The target is the addiction module toxin RelE from Alphaproteobacteria.

Target sequence: MRIIWTETARRARQQATAYIAAQNRVAALDVLDEVSRQTILLRDHPEMGRKGRRQGTREFIISRTPFLVVYRYLPKSETIEILHFLHGAQQWPPKR

Starting antibody Fv, with heavy chain (HC) and light chain (LC) each numbered sequentially: VH: QVQLQESGPGLVKPSETLSLTCTVSGFSVSGADWHWVRQAPGKGLEWLGVIYGSVLTYYNTPFTSRLTISVDTSKNQFSLKLSSVTAADTAVYYCARGDQRYFDHWGQGTLVTVSS VL: EIVLTQSPDFQSVTPKEKVTITCRASQSVSSELHWYQQKPDQSPKLLIKHASTLESGIPSRFSGSGSGTDFTLTINSLEAEDAATYYCQQGYLAPFTFGQGTKLEIK

Predicted structure:
Amino acid sequence: MRIIWTETARRARQQATAYIAAQNRVAALDVLDEVSRQTILLRDHPEMGRKGRRQGTREFIISRTPFLVVYRYLPKSETIEILHFLHGAQQWPPKR
Amino acid sequence: QVQLQESGPGLVKPSETLSLTCTVSGFSVSGADWHWVRQAPGKGLEWLGVIYGSVLTYYNTPFTSRLTISVDTSKNQFSLKLSSVTAADTAVYYCARGDQRYFDHWGQGTLVTVSS
Amino acid sequence: EIVLTQSPDFQSVTPKEKVTITCRASQSVSSELHWYQQKPDQSPKLLIKHASTLESGIPSRFSGSGSGTDFTLTINSLEAEDAATYYCQQGYLAPFTFGQGTKLEIK
């Protein structure tokens, strides 16, 4: 089982950590640690996230951080694809 | 295929700065987290530090005052500078990719000798 | 800093035998323990990730087990090409650390 971050998700993760790091470098490192440690759980438990608001997606809240990931599980290719990295206050999906 | 290749001077004088570059091919340097690891002759592996997302660095405790890791996205490279070197810094230096906190791709290593 | 202690430091082994190498962490690393093989004058090569997941292209005679603080690398039927130094590495908490290494030689 492999984990793939889309360009959109990777950029959002980089932007969030850069923003936090500008204010508190230790907090940015702690967030990165939690994100890495907890998203790895999806390899062993690909359906542990709650069903997402868009068809075919799931949402996994990264505990001890304000963030979540939106992902899909592709069983035929044994792939977890992380589509979005969001702050819990962000709207998702975008308004119609 | 992702490939990593270290380059830089093999001989550095004491008190000077050791400077190495890792050239990444087959993958964007901005797309992963990049590490430096070294191995003194006949010794084990020592993790030096990482750069996350091209901007956020974390250095192993003994190196916090001497180590700088940076990324050059235009050349698809990341680099290491270790200031004020001594003979104890003589080692083979490896660059590595480590997005999920294990090192799945390594350079072939470059020996750097610190000697007068 | 999380200290990883490997055992044994050195082992001379006969081909076809089962070899077991242990790695003990000074505190829990959950399943974030990885194993590498390094042959003389070569870069380390990832064998096992997340304690027990075999890396693609690695022979099935290699296996890993454990969680928390106690981990084991097993080579079920040793081949001559397995003569190398083996390292465990924790990815649980920076600074990331390696064990001191276990050197295997063929009798």
């Amino acid at each position: 089982m492999r984990i793939i971050w889309t360009e959109t998700a990777r950029r959002a993760r980089q932007q969030a950590t850069a923003y936090i790091a500008a204010q508190n470098r230790v907090a940015a490192l702690d967030v990165l640690d939690e994100v890495s440690r907890q998203t790895i759980l999806l390899r062993d438990h690909p359906e542990m996230g709650r069903k997402g608001r868009r068809q075919g997606t799931r949402e996994f809240i990264i505990s001890r951080t304000p963030f979540l990931v939106v992902y899909r599980y592709l069983p035929k290719s044994e792939t977890i694809e992380i589509l979005h990295f969001l702050h819990g206050a962000q709207q998702w999906p975008p308004k119609r | 295929q992702v490939q990593l290749q270290e380059s830089g001077p093999g001989l550095v004088k004491p008190s000077e700065t050791l400077s190495l570059t890792c050239t990444v091919s087959g993958f964007s340097v901005s797309g992963a987290d990049w590490h430096w690891v070294r191995q003194a002759p006949g010794k084990g592996l020592e993790w030096l530090g990482v750069i996350y997302g091209s901007v956020l660095t974390y250095y192993n405790t003994p190196f916090t005052s001497r180590l700088t890791i940076s990324v050059d996205t235009s050349k698809n490279q990341f680099s290491l500078k270790l200031s004020s070197v001594t003979a104890a810094d003589t080692a083979v230096y490896y660059c590595a990719r480590g997005d999920q906190r294990y090192f799945d791709h390594w350079g072939q290593g470059t020996l750097v000798t610190v000697s007068s | 800093e999380i200290v990883l202690t490997q055992s044994p430091d050195f082992q001379s082994v006969t081909p076809k035998e089962k070899v077991t190498i242990t790695c003990r962490a000074s505190q829990s690393v959950s399943s974030e323990l990885h194993w590498y093989q390094q042959k003389p004058d070569q870069s380390p090569k990832l064998l096992i990730k997340h304690a027990s997941t075999l890396e693609s292209g690695i022979p099935s005679r290699f296996s890993g087990s454990g969680s928390g603080t106690d981990f084991t690398l097993t080579i079920n039927s040793l081949e001559a090409e397995d003569a190398a130094t083996y390292y465990c590495q924790q990815g649980y908490l920076a600074p990331f650390t390696f064990g001191q290494g276990t050197k295997l030689e063929i009798k």

All structures and outcomes here are computational predictions, and none has been tested by experiment.

When Y to W at HC position 102 is introduced, the predicted complex with the target is weaker. In the starting design, which serves as the template, this CDR-H3 tyrosine has no consistent contact with RelE. With tryptophan, the binder cannot be placed reliably, so the larger ring may disturb the loop's own packing. The template is unchanged.

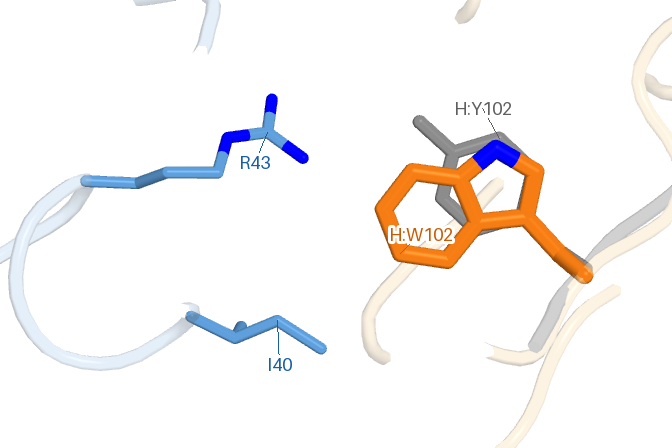
Y to W at HC position 102 is overlaid on the template's pose, with the old side chain gray, the new one orange, and target I40 and R43 blue. Dashes in these pictures mark polar contacts in a single prediction; some don't hold up in repeat predictions, and the text doesn't count them.

Relative to the template, L to W at LC position 93 is predicted to strongly disfavor complex formation. The CDR-L3 leucine only grazes target D33 and R37, and the variant has no well-defined binding mode. A bulky indole may not fit beside this target helix. Leucine stays.

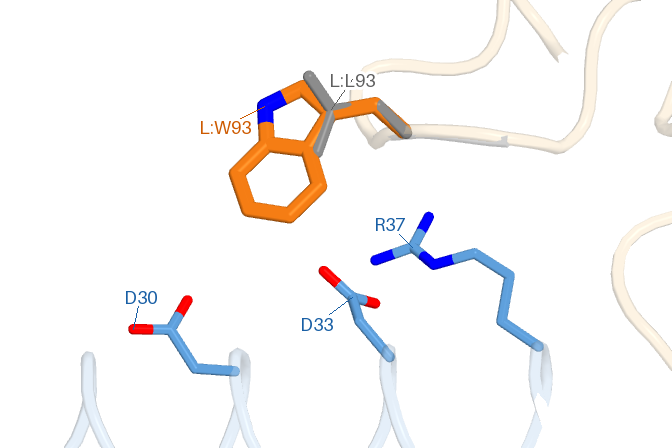
L to W at LC position 93 is overlaid on the template's pose near target D30, D33 and R37.

Here A to S at HC position 32 and L to I at LC position 93 are examined together. Predicted binding is greatly enhanced. In CDR-H1, the alanine brushes target R10, whereas the serine gains a backbone hydrogen bond with target Q14. The isoleucine keeps leucine's light contact with target D33 and R37, and HC R101 loses its hydrogen bond to target S36. The new bond may help, but neither mutation can be credited alone. This variant becomes the template.

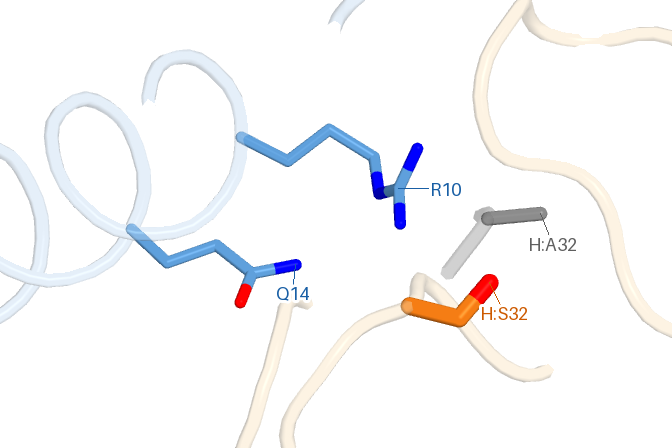
A to S at HC position 32 is shown with target R10 and Q14.

Adding G to H at HC position 53 and H to Y at LC position 50 is expected to make binding weaker. The CDR-H2 glycine scarcely meets target Q14, while histidine packs against target R13 and Q14, with a hydrogen bond to the former and a backbone hydrogen bond to the latter. In CDR-L2, tyrosine rests against target I40 and R43 but lacks the old histidine's hydrogen bond to that arginine. The template's salt bridge between LC E32 and target R43 also disappears. Either mutation could be responsible, and neither is kept.

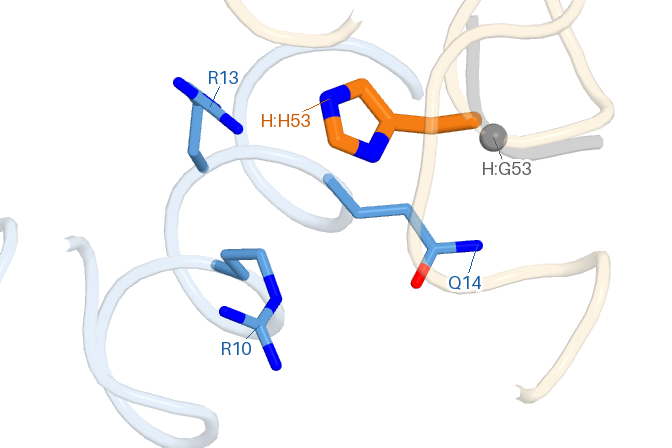
G to H at HC position 53 is shown with target R10, R13 and Q14.

Once S to L at HC position 30 and L to Y at HC position 56 are in the sequence, computed affinity is much lower. In the template, HC S30 lightly touches target Q14, and HC L56 in CDR-H2 nestles against target R25, A28 and L29. The variant has no dependable placement. Tyrosine may be too large for that helical patch, although the new CDR-H1 leucine could also be at fault. Both are dropped.

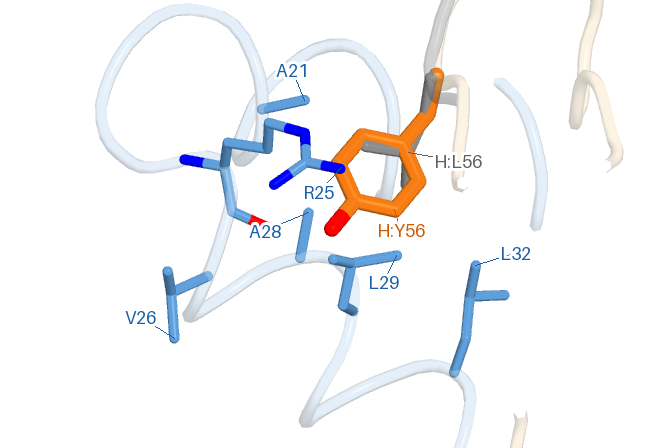
L to Y at HC position 56 is overlaid on the template's pose among target A21, R25, V26, A28, L29 and L32.

When G to H at HC position 53 is introduced alone, the modelled complex is much weaker. Histidine again packs and hydrogen bonds with target R13 and Q14, and HC R101 regains its bond to target S36. These added contacts do not explain the result; perhaps the loop needs a backbone shape that glycine adopts more easily. The milder loss in the earlier pair suggests that LC Y50 partly offsets the histidine's cost. Glycine is retained.

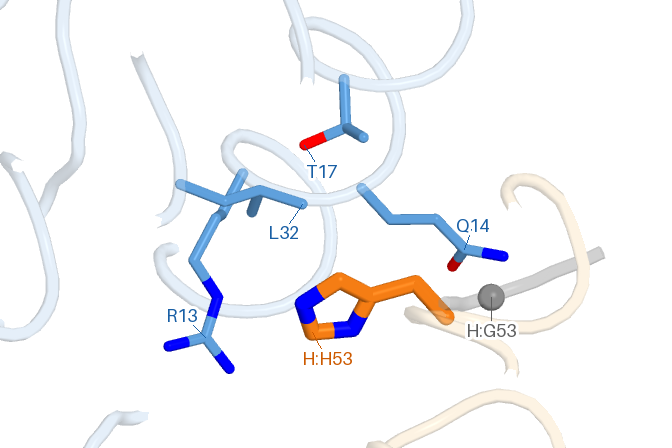
G to H at HC position 53 is shown with target R13, Q14, T17 and L32.

Relative to the template, G to S at HC position 31 is predicted to favor complex formation. This CDR-H1 residue keeps its backbone hydrogen bond with target R10 and adds a hydrogen bond to target E7, while HC R101 now packs against target D33. A small hydroxyl group is a good partner for a carboxylate on a helix surface, which plausibly explains the gain. The mutation joins the template.

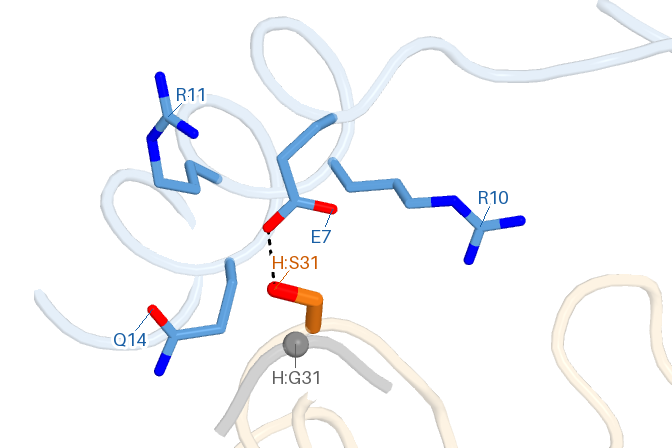
G to S at HC position 31 is shown with target E7, R10, R11 and Q14.

Here E to D at LC position 32 is examined. Predicted binding is enhanced by it. The CDR-L1 glutamate lies against target I40 and forms a salt bridge with target R43, whereas the shorter aspartate merely grazes target R37. Elsewhere, HC L56 reaches target A21, HC R101 hydrogen bonds to the backbone of target L32, and LC H50 trades packing against target R43 for a backbone hydrogen bond. HC S31 loses its backbone bond with target R10. The shorter side chain may let the whole interface settle more favorably, even at the price of a salt bridge. It is carried forward.

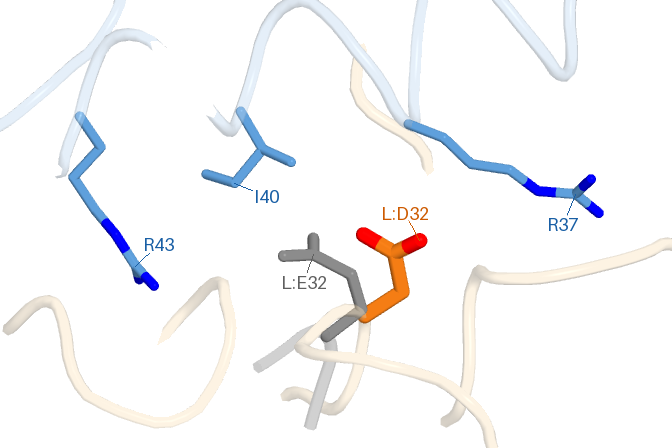
E to D at LC position 32 is shown with target R37, I40 and R43.

Adding F to V at HC position 27 is expected to make binding weaker. The CDR-H1 phenylalanine packs against target R10, but valine manages only a glancing contact with target E7. An aromatic ring offers arginine a broad surface that a short, branched side chain probably cannot replace. The template keeps phenylalanine.

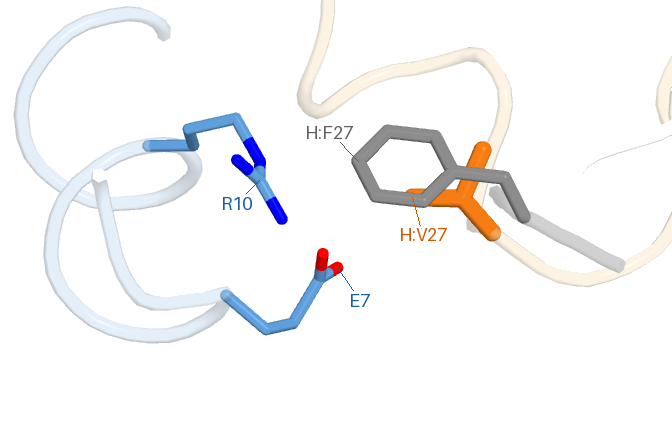
F to V at HC position 27 is shown with target E7 and R10.

Once D to W at HC position 99 is in the sequence, predicted affinity is far lower. The CDR-H3 aspartate forms a salt bridge with target R10, and with tryptophan no trustworthy complex emerges. Lost charge pairing and added bulk are both likely causes. The mutation is discarded.

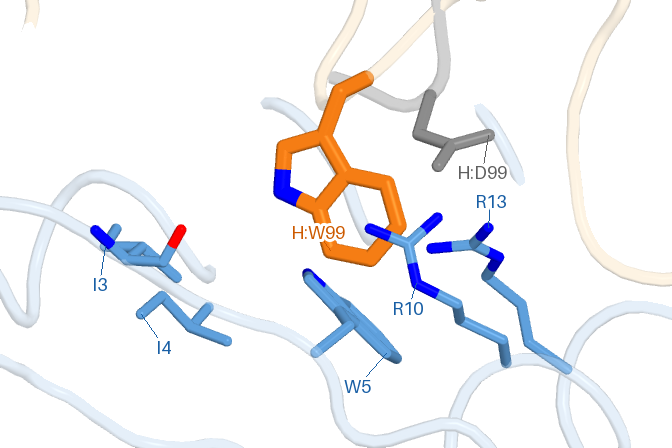
D to W at HC position 99 is overlaid on the template's pose near target I3, I4, W5, R10 and R13.

When H to L at LC position 50 is introduced, the computed complex is weaker. Leucine preserves both the packing against target I40 and the backbone hydrogen bond with target R43, so local contacts do not explain the loss. Farther away, HC Y58 leaves target L29, and HC Q100 and HC R101 lose hydrogen bonds to the backbones of target I3 and L32, respectively. New HC contacts with target E7, R11 and R13 apparently fail to compensate. Histidine remains.

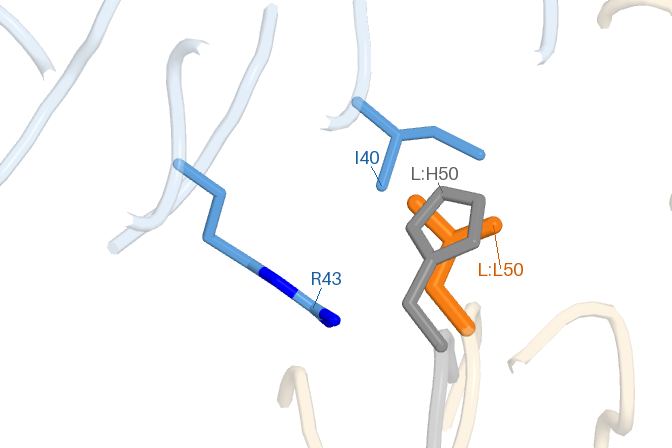
H to L at LC position 50 is shown with target I40 and R43.

Relative to the template, S to R at HC position 31 together with R to K at HC position 97 is predicted to strongly disfavor complex formation. In the template, HC S31 hydrogen bonds to target E7, and HC R97 in CDR-H3 sits close to the like charge of target R10. The variant's placement is uncertain. A long cation at HC position 31 may be repelled by target R10 and R11, or lysine may support CDR-H3 less well. Neither mutation is adopted.

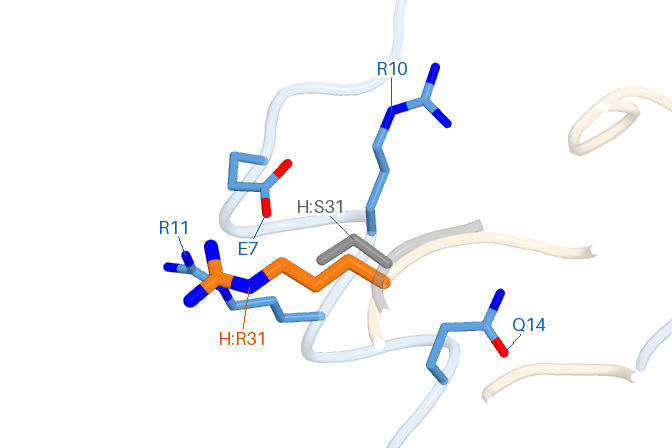
S to R at HC position 31 is overlaid on the template's pose near target E7, R10, R11 and Q14.

Here Y to W at HC position 58 is examined. Modelled binding is diminished by it. Both rings pack against target L29 from CDR-H2, so the contacts leave the difference unexplained. Tyrosine may simply fit the space better, and it stays in the template.

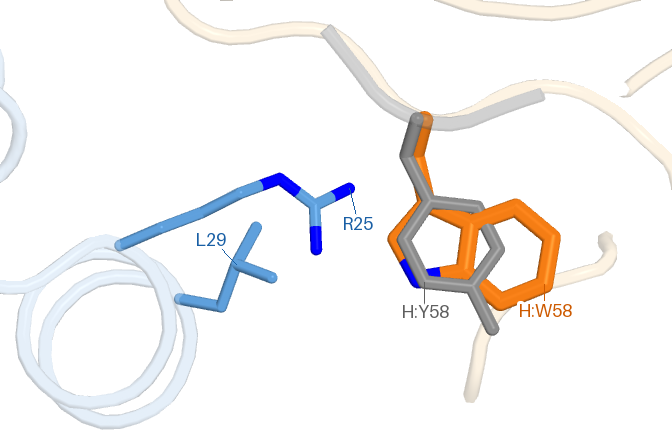
Y to W at HC position 58 is shown with target R25 and L29.

Adding Y to E at LC position 92 is expected to make binding much weaker. The CDR-L3 tyrosine lies along target R37 and shares a backbone hydrogen bond with it. Glutamate replaces both contacts with a salt bridge, and HC R101 loses its bond to the backbone of target L32. An ion pair must pay for displacing water, and here it seems worth less than the contacts it replaces. Tyrosine is kept.

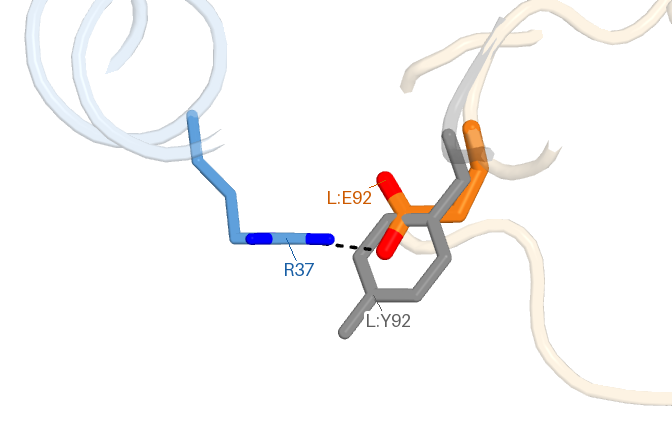
Y to E at LC position 92 is shown with target R37.

Once T to S at HC position 57 and S to M at LC position 52 are in the sequence, computed affinity is far lower. In the template, the CDR-H2 threonine makes a backbone hydrogen bond with target R25, and the CDR-L2 serine just reaches target R43. The variant cannot be positioned with confidence. Serine could in principle make the same backbone bond as threonine, so the cause is unclear. Both mutations are set aside.

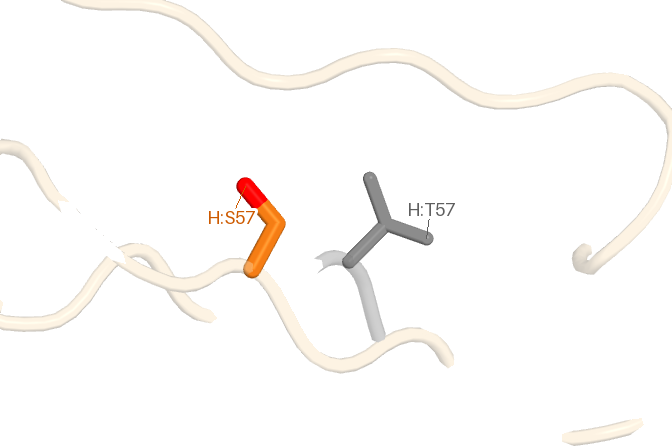
T to S at HC position 57 is shown, with no target residue near enough to draw.

When R to Y at HC position 101 and I to Y at LC position 93 are introduced, the predicted complex is much weaker. The CDR-H3 arginine forms a salt bridge with target D33, packs against target D33 and S36, and hydrogen bonds to the backbone of target L32. The isoleucine only skims target R37. No clear binding mode is found for the variant. Losing the arginine's charge is a plausible cause, but so is a large ring at LC position 93, given the earlier tryptophan result. The template stands.

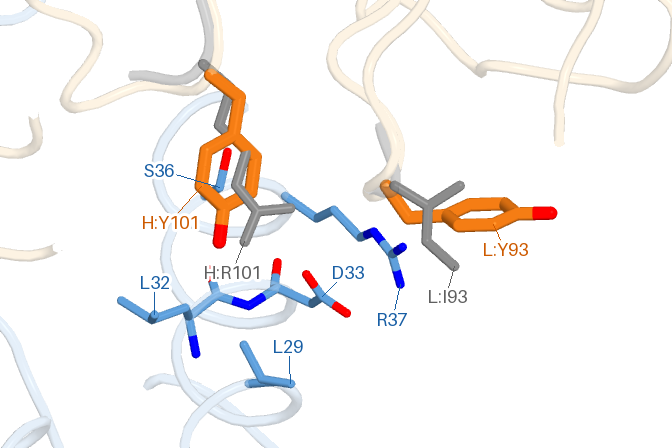
R to Y at HC position 101 and I to Y at LC position 93 are overlaid on the template's pose near target L29, L32, D33, S36 and R37.

The best design carries G to S at HC position 31, A to S at HC position 32, E to D at LC position 32 and L to I at LC position 93. It is predicted to bind far better than the starting design.

Final sequence: VH: QVQLQESGPGLVKPSETLSLTCTVSGFSVSSSDWHWVRQAPGKGLEWLGVIYGSVLTYYNTPFTSRLTISVDTSKNQFSLKLSSVTAADTAVYYCARGDQRYFDHWGQGTLVTVSS VL: EIVLTQSPDFQSVTPKEKVTITCRASQSVSSDLHWYQQKPDQSPKLLIKHASTLESGIPSRFSGSGSGTDFTLTINSLEAEDAATYYCQQGYIAPFTFGQGTKLEIK

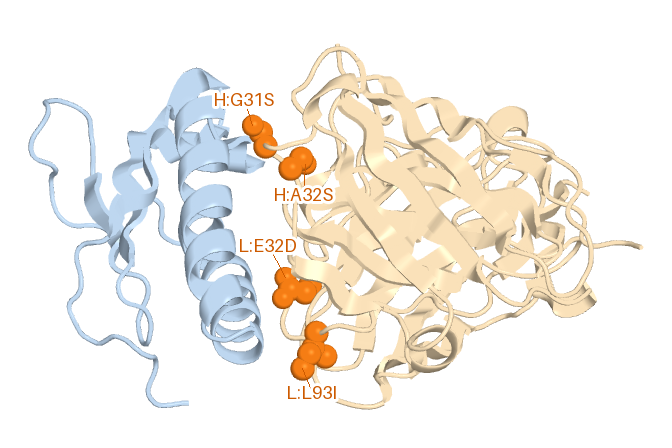
The whole final complex is shown with the target pale blue, the binder pale orange, and side chains that differ from the start as orange spheres.

The predictions favor a binder that meets RelE's charged helices with both counter-charges and aromatic rings. An acid at HC 99 pairs with target R10, and an arginine at HC 101 pairs with target D33, while HC F27 and LC Y92 lie against target R10 and R37, respectively. HC Y52, V55, L56 and Y58 cover the hydrophobic patch formed by target A18, A21, A28, L29 and L32, and HC Q100 reaches the strand at target I3 and W5.

Around these contacts, the predictions prefer compact residues: serine at HC 31 to bond with target E7, glycine at HC 53, aspartate at LC 32, and, as a pair, serine at HC 32 with isoleucine at LC 93. They disfavor tryptophan at HC 58, HC 99, HC 102 and LC 93, leucine at LC 50, and replacing the rings at HC 27 and LC 92 with valine and glutamate, respectively. Extra contacts or a new salt bridge do not by themselves improve predicted binding, so each mutation is best judged by its effect on the whole interface.